# Nanobody mutations against the sulfurtransferase TusA

The target is the sulfurtransferase TusA from Alphaproteobacteria: MNCDKYYYRVIDLSGLRCPIPVLRLKKELNTEKSGSIIKVFTTDPATLKDFEIFCNKTGDIIIKSFKESDKFVFIIRKKDKL

The starting nanobody, numbered sequentially rather than by an antibody scheme: EVQLVESGGGLVQTGDSLRLSCAASGSDLRYSAMAWFRQAPGKQRELVARVYFSGTANYADFAKVRFTISRDTAKQTVYLQMSSLRPEDTAVYYCAVYAEDGEYWGQGTQVTVSS

This is the structural model for those sequences.
């Protein structure tokens, strides 16, 4: 029930600015299986709103989001088709 | 152990307002997205609204004008303000919190809107 349970792919989009992070998120989520979880790092504050808008549109779920040091962190689950 | 406790439901008249509350405990859920769903008899459970850590919210079409979701992160509490209630809003309303292993659900609170 520790870090092994939450072992998921990390995608680092730090240093990238609007609109690149959301375009990269779109590409990465297109290859993820239903229900898979990814951890995404960003530094552009526009991603707070852009990722939420994108995920609301696609049905992918931002499970958690927070700021850690100078980075934003998103834990995202790929849409479950069922 | 994550526990969700809904409150605020009841019997009201068409046009009334209600405020639902849901308190989450048993884990650190400060950064988790939280939501309200509802299920009317014989219908599938449907999203009403979802709110993220940032305060940004997503609403079902039927809820966009009449309902407002909000949260108190420090209390790990999510609220649903329902206005201009209609008989078709009659349902059991469920609170949910998102986690890596799926969603955790409360037991629900009944909302009944009479004409």
């Amino acid at each position: 029930m520790n870090c092994d349970k939450y072992y998921y792919r990390v995608i680092d989009l730090s240093g990238l600015r609007c609109p690149i992070p959301v375009l990269r998120l779109k590409k990465e989520l297109n290859t993820e299986k239903s229900g898979s979880i990814i951890k995404v790092f960003t530094t552009d504050p526009a991603t707070l709103k852009d990722f939420e808008i994108f995920c609301n549109k696609t049905g992918d779920i931002i499970i958690k989001s927070f700021k850690e040091s100078d980075k934003f962190v998103f834990i995202i689950r790929k849409k479950d088709k069922l | 152990e994550v526990q969700l406790v809904e409150s605020g439901g009841g019997l009201v008249q068409t046009g009334d307002s209600l405020r639902l509350s849901c308190a989450a405990s048993g884990s650190d859920l400060r950064y988790s997205a939280m939501a309200w769903f509802r299920q009317a008899p014989g219908k599938q459970r449907e999203l009403v609204a979802r709110v993220y850590f940032s305060g940004t919210a997503n609403y079902a079409d039927f809820a966009k004008v009449r309902f407002t979701i909000s949260r108190d992160t420090a209390k790990q509490t999510v609220y649903l303000q329902m206005s201009s209630l209609r008989p078709e809003d009659t349902a059991v309303y469920y609170c949910a919190v998102y986690a890596e292993d799926g969603e955790y659900w409360g037991q629900g609170t009944q909302v009944t809107v009479s004409s």

Every structure described here, and every gain, loss or lack of effect, is computed rather than measured.

## F53A

Phe53, in the binder's CDR2, makes only marginal contact with target Ser65. Replacing it with alanine is computed to be favorable, and this design becomes the parent sequence. Ala53 keeps the same faint contact, so the interactions do not explain the gain. The ring may occupy space without contributing much in return.

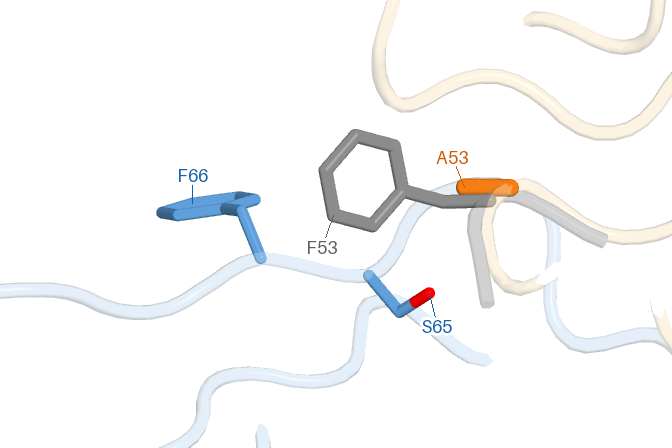
F53A beside target Ser65 and Phe66, with the old side chain in gray, the new one in orange and target residues in blue. These views use one predicted model apiece and draw its polar contacts as dashes; the text goes by what most predictions agree on, which may be fewer bonds.

## A33R

In CDR1, Ala33 rests against target Ile63, and their backbones share a hydrogen bond. Arginine here is predicted to be very harmful and is not kept.

Arg33 still meets Ile63, but the backbone bond disappears and the binder moves. New hydrogen bonds to target Glu52 and Ser65 appear, while binder Tyr98 leaves target Ile61 and Ile63, and binder Ala99 releases target Arg77. A long, charged side chain probably cannot fit where the backbones approach so closely.

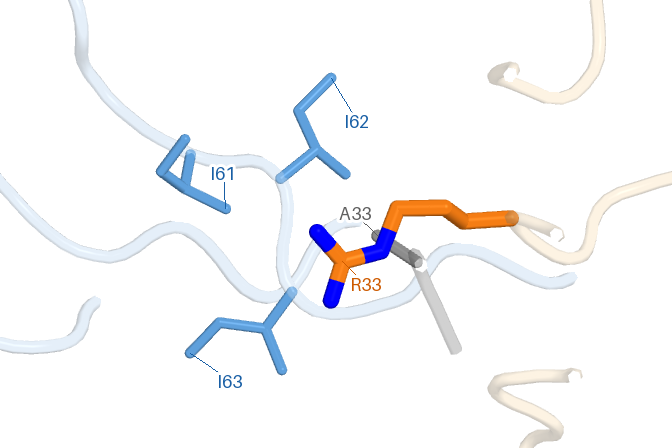
A33R with target Ile61, Ile62 and Ile63.

## E100L

Glu100 in CDR3 forms a salt bridge with target Lys64, hydrogen-bonds to target Tyr8, and lies against the target's Tyr6, Tyr8, Ile37 and Ile63. With leucine, the predicted effect is strongly negative, and the parent sequence stands. The complex can no longer be modelled reliably. Leucine might suit the hydrophobic neighbors, but it cannot replace the carboxylate's polar bonds, which appear to matter more.

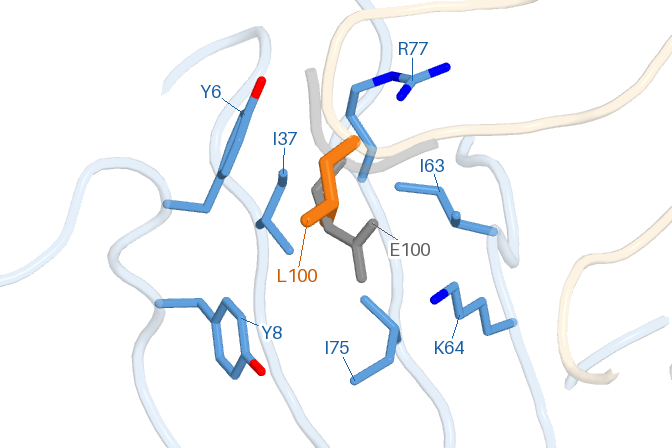
E100L among target Tyr6, Tyr8, Ile37, Ile63 and Lys64.

## S54D

Ser54 in CDR2 hydrogen-bonds to Glu52 on a target helix. Aspartate is computed to be highly unfavorable and is discarded. No dependable binding arrangement emerges. The likely cause is that a hydrogen-bond donor gives way to a negative charge facing another negative charge.

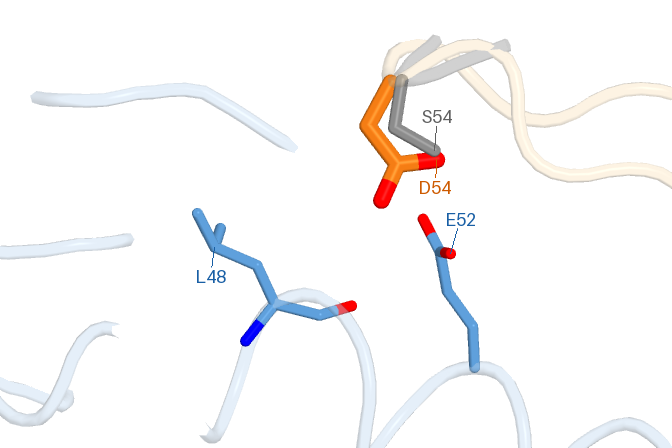
S54D overlaid on the parent's pose, near target Leu48 and Glu52.

## A99E

Ala99 in CDR3 hydrogen-bonds to target Arg77 through its backbone. Glutamate is predicted to be helpful and joins F53A in the parent sequence.

Glu99 retains the backbone bond and adds a salt bridge to target Lys64, which now also touches binder Ser32. An additional acid plausibly complements this positively charged part of the target.

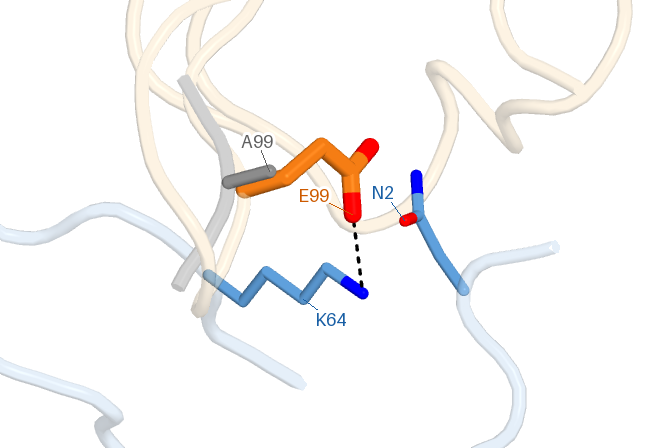
A99E with target Asn2 and Lys64.

## S32A

Ser32 in CDR1 sits against target Lys64. Mutation to alanine is predicted to be harmless but brings no advantage, so serine stays. Ala32 makes the same contact, suggesting that the hydroxyl contributes little.

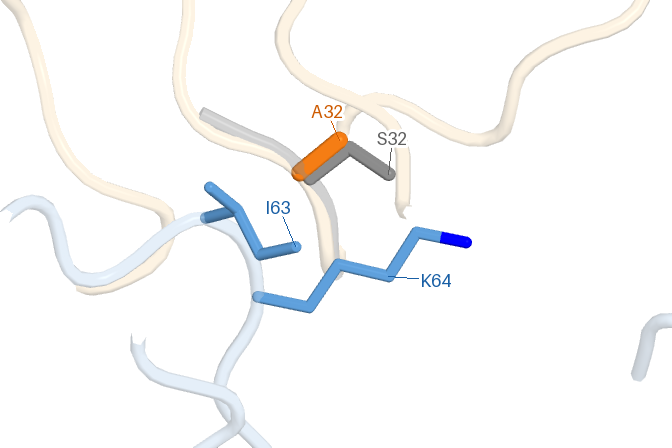
S32A next to target Ile63 and Lys64.

## Y98K

Tyr98 in CDR3 covers the target's strand residues Ile61 and Ile63. The predicted effect of lysine is sharply negative, and the mutation is dropped.

Lys98 reaches Ile61 but not Ile63. Binder Ala33 also loses its packing against Ile63, and the hydrogen bond from binder Tyr52 to target Asn56 and the salt bridge from binder Glu103 to target Arg77 both break. A thin, charged chain is probably a poor substitute for a broad ring over these hydrophobic residues.

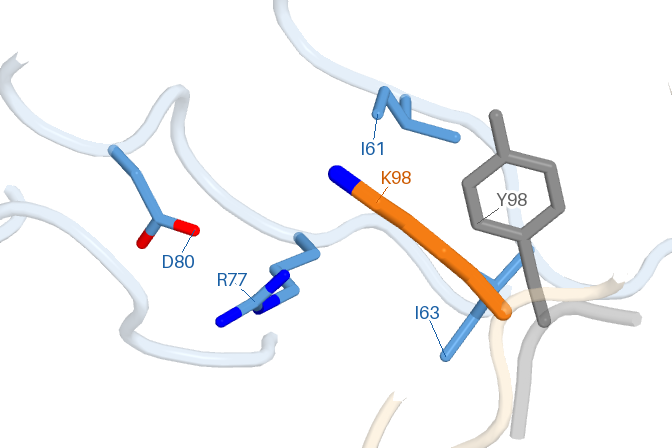
Y98K with target Ile61, Ile63, Arg77 and Asp80.

## D101G

Asp101 in CDR3 pairs with target Lys5 in the starting model but has no consistent partner in the current parent sequence. Glycine is computed to be neutral and is not adopted. Gly101 grazes target Tyr6, and binder Asn58 loses contact with target Asn56. Unlike its neighbor at position 100, this acid seems dispensable.

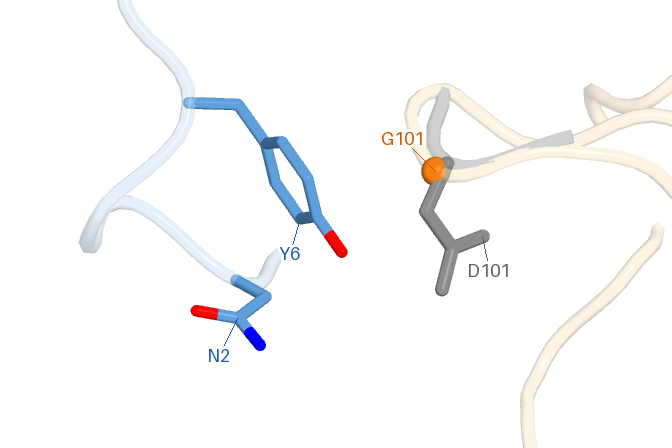
D101G near target Asn2 and Tyr6.

## Y31F

Tyr31 in CDR1 leans on target Phe66 and makes a backbone-to-backbone hydrogen bond with target Ser65. Phenylalanine has essentially no predicted effect, and the parent sequence keeps tyrosine. Both interactions survive, as expected if they depend on the ring and main chain rather than the hydroxyl.

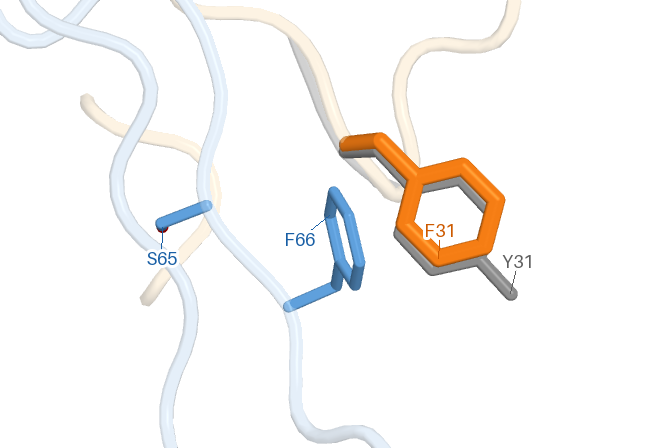
Y31F alongside target Ser65 and Phe66.

## G102S

Gly102 in CDR3 only brushes target Arg77. Serine is predicted to be severely harmful and is set aside. The model finds no trustworthy placement for the binder. So slight a contact cannot account for this, but the loop may need glycine's flexibility or its lack of a side chain.

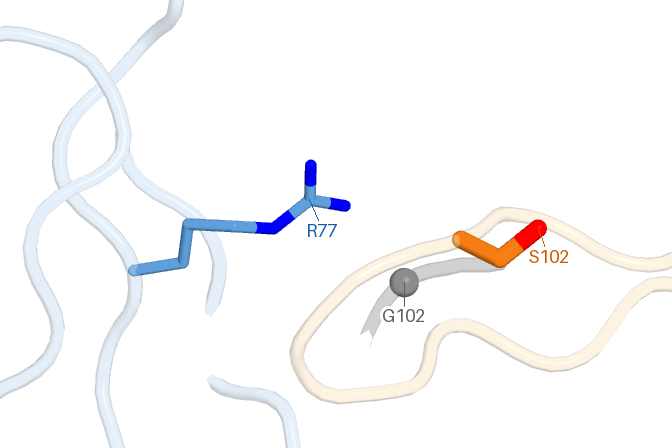
G102S beside target Arg77.

## E99L

The binder's Glu99 forms a salt bridge with target Lys64 and a backbone hydrogen bond with target Arg77. Leucine is computed to be unfavorable, so glutamate remains.

Leu99 preserves the backbone bond, but the salt bridge goes, along with the contact between binder Ser32 and Lys64. This reverses the interactions gained with A99E and suggests that charge, more than added bulk, is the source of that benefit.

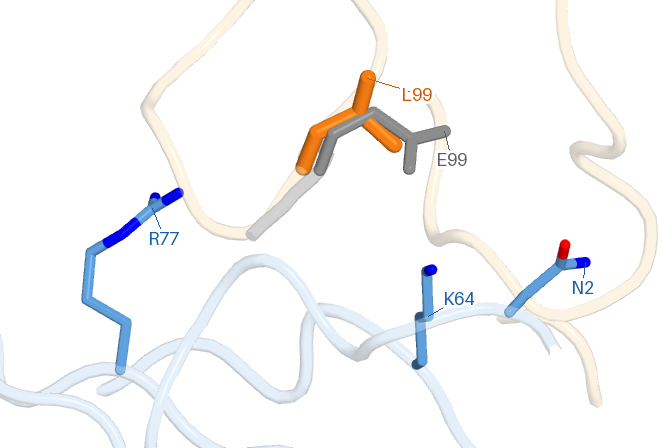
E99L with target Asn2, Lys64 and Arg77.

## E99Y

Tyrosine now replaces the same Glu99, the partner of target Lys64 and Arg77. The predicted effect is strongly negative, and the parent sequence is unchanged. No convincing complex is obtained. Since uncharged alanine and leucine both allow one, the ring's size probably adds a steric problem to the loss of charge.

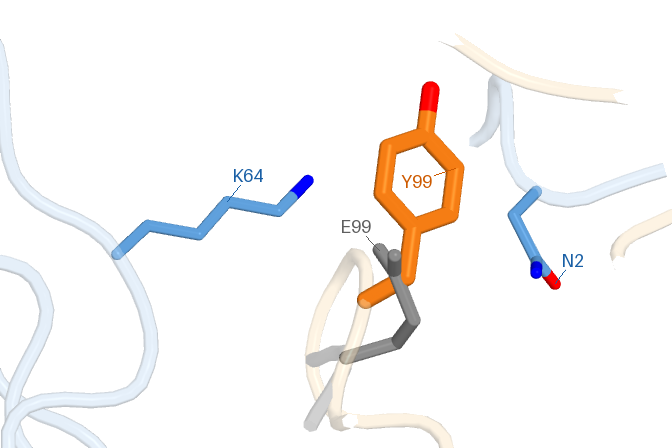
E99Y superimposed on the parent's pose, near target Asn2 and Lys64.

## G102A

Binder Gly102, at the fringe of target Arg77, is changed to alanine. This is predicted to be harmful, though less so than serine, and glycine is retained.

Ala102 keeps the light contact, and binder Tyr52 gains packing against target Asn56, so the contacts offer no explanation. Both substitutions are consistent with a loop that has little tolerance for a side chain here.

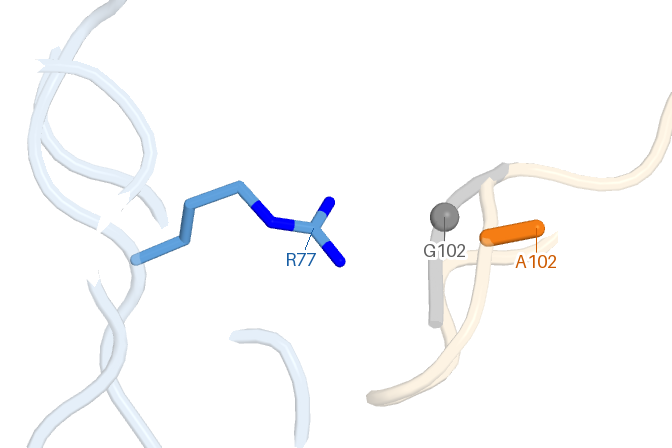
G102A beside target Arg77.

## R50I

Arg50 in CDR2 makes glancing contact with target Ile61. Isoleucine is computed to be neutral and is not carried forward.

Ile50 engages Ile61 no more closely. Elsewhere, binder Tyr52 and Ala53 settle against target Asn56 and Ser65, respectively, while binder Thr56 loses its packing against target Glu52. A hydrophobic match seems to offer little when the side chains scarcely meet.

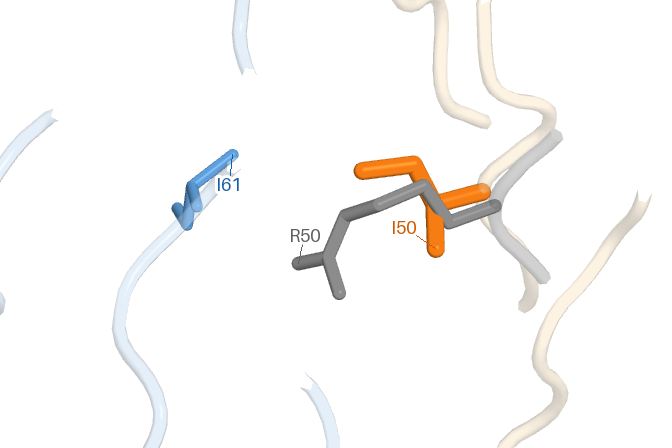
R50I near target Ile61.

## N58L

Asn58 in CDR2 lies against Asn56 on the target helix. With leucine the predicted effect is positive, and N58L enters the parent sequence alongside F53A and A99E.

Leu58 maintains the contact, and binder Tyr52 now also presses against target Asn56. That addition appears with G102A and R50I too, so it is unlikely to be the whole explanation. Leucine may provide a similar surface without the cost of stripping water from an amide.

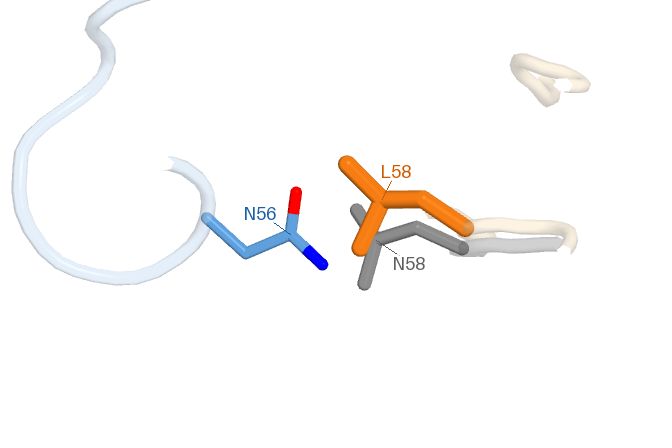
N58L against target Asn56.

## R30S

Arg30 in CDR1 just reaches target Ser65. Serine is computed to be unfavorable, and arginine stays. Ser30 makes no lasting contact with the target. So faint a loss hardly explains the result, and arginine may instead support the loop or act through longer-range electrostatics.

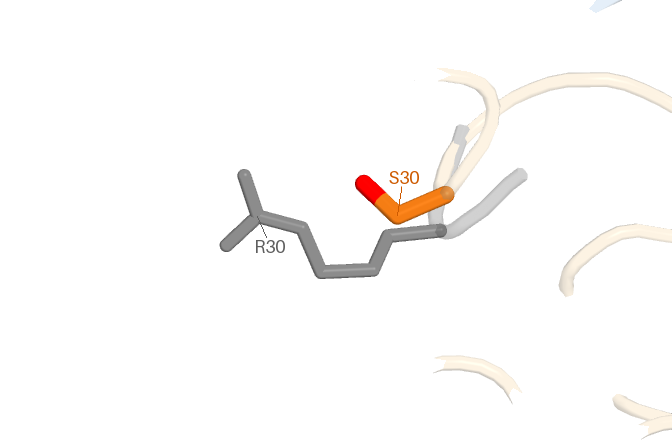
R30S, with no target residue close enough to be drawn.

## T56G

The binder's Thr56, in CDR2, both touches and hydrogen-bonds to target Glu52. Glycine is predicted to be helpful and is incorporated into the parent sequence.

Gly56 gives up the hydrogen bond and is left with minimal contact to Glu52, so the gain is not evident from the interactions. Glycine may let the CDR2 turn relax, while binder Ser54 still supplies a bond to Glu52.

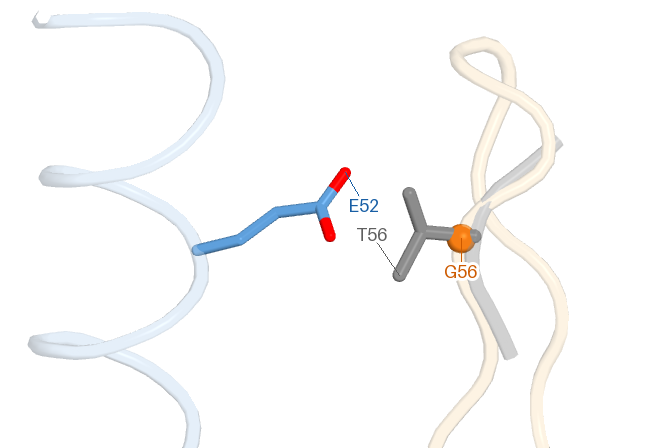
T56G next to target Glu52.

## A53I

Binder Ala53 lightly touches target Ser65. Isoleucine is computed to be highly unfavorable and is not taken up. The binder's position becomes uncertain in the model. A branched side chain probably crowds the space between CDR2 and the target strand.

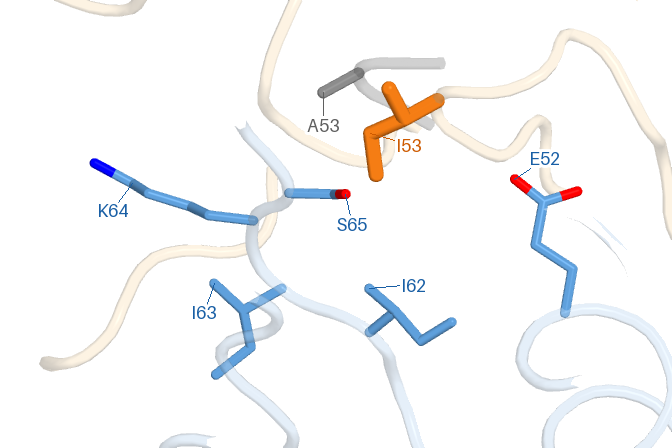
A53I among target Glu52, Ile62, Ile63, Lys64 and Ser65.

## A53R

Arginine is substituted for the same Ala53, beside target Ser65. It is predicted to be very harmful, and the parent sequence keeps alanine.

Arg53 only skims target Ser65 and Phe66. Binder Glu100 gains a hydrogen bond to target Tyr8, but the binder's Ser32, Ala33 and Tyr52 lose their packing against target Lys64, Ile63 and Asn56, respectively. With phenylalanine, isoleucine and arginine all faring worse than alanine, this position appears to favor a small residue.

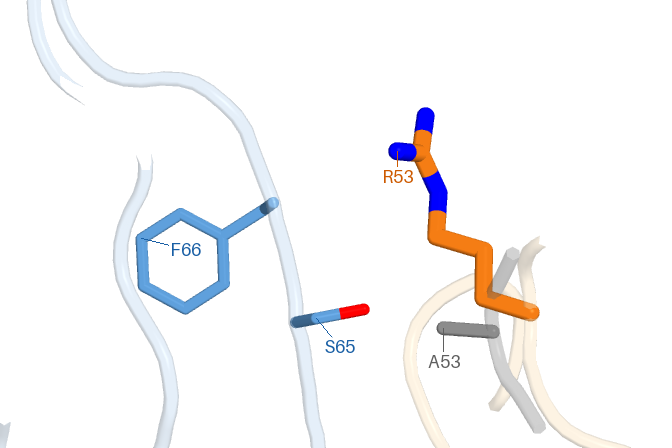
A53R with target Ser65 and Phe66.

## The resulting design

The best design carries F53A+T56G+N58L+A99E. It is computed to be far more favorable than the starting nanobody, and its interface is modelled with confidence.

Its sequence is: EVQLVESGGGLVQTGDSLRLSCAASGSDLRYSAMAWFRQAPGKQRELVARVYASGGALYADFAKVRFTISRDTAKQTVYLQMSSLRPEDTAVYYCAVYEEDGEYWGQGTQVTVSS

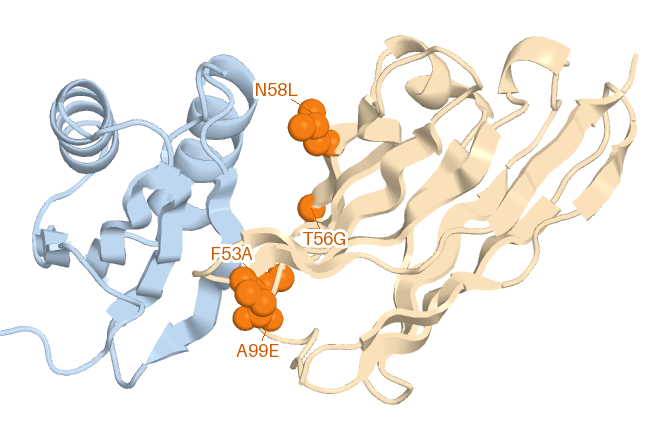
The final complex, with the target in pale blue, the binder in pale orange and the side chains changed by F53A+T56G+N58L+A99E as orange spheres.

## What the predictions favor against TusA

The modelled interface centers on the target strand from Ile61 to Phe66. Binder positions 31 and 33 bond to its backbone, with either tyrosine or phenylalanine suitable at 31 and a small alanine preferred at 33. The aromatic ring of binder Tyr98 covers target Ile61 and Ile63.

The target's basic residues favor acidic partners in CDR3: Glu99 and Glu100 pair with target Lys64, and Glu103, which is never varied, pairs with target Arg77. Against the target helix, the predictions favor binder Ser54 as a hydrogen-bond donor to Glu52, and binder Leu58 alongside Tyr52 against Asn56. They also favor alanine at binder position 53, glycine at 56 and 102, and the original arginine at 30. Positions 32, 50 and 101 tolerate the substitutions tried.

The changes to avoid in the binder are bulk at 33 or 53, a positive charge in place of the ring at 98, an acid facing target Glu52, loss of the acid at 99 or 100, and even a small side chain at 102.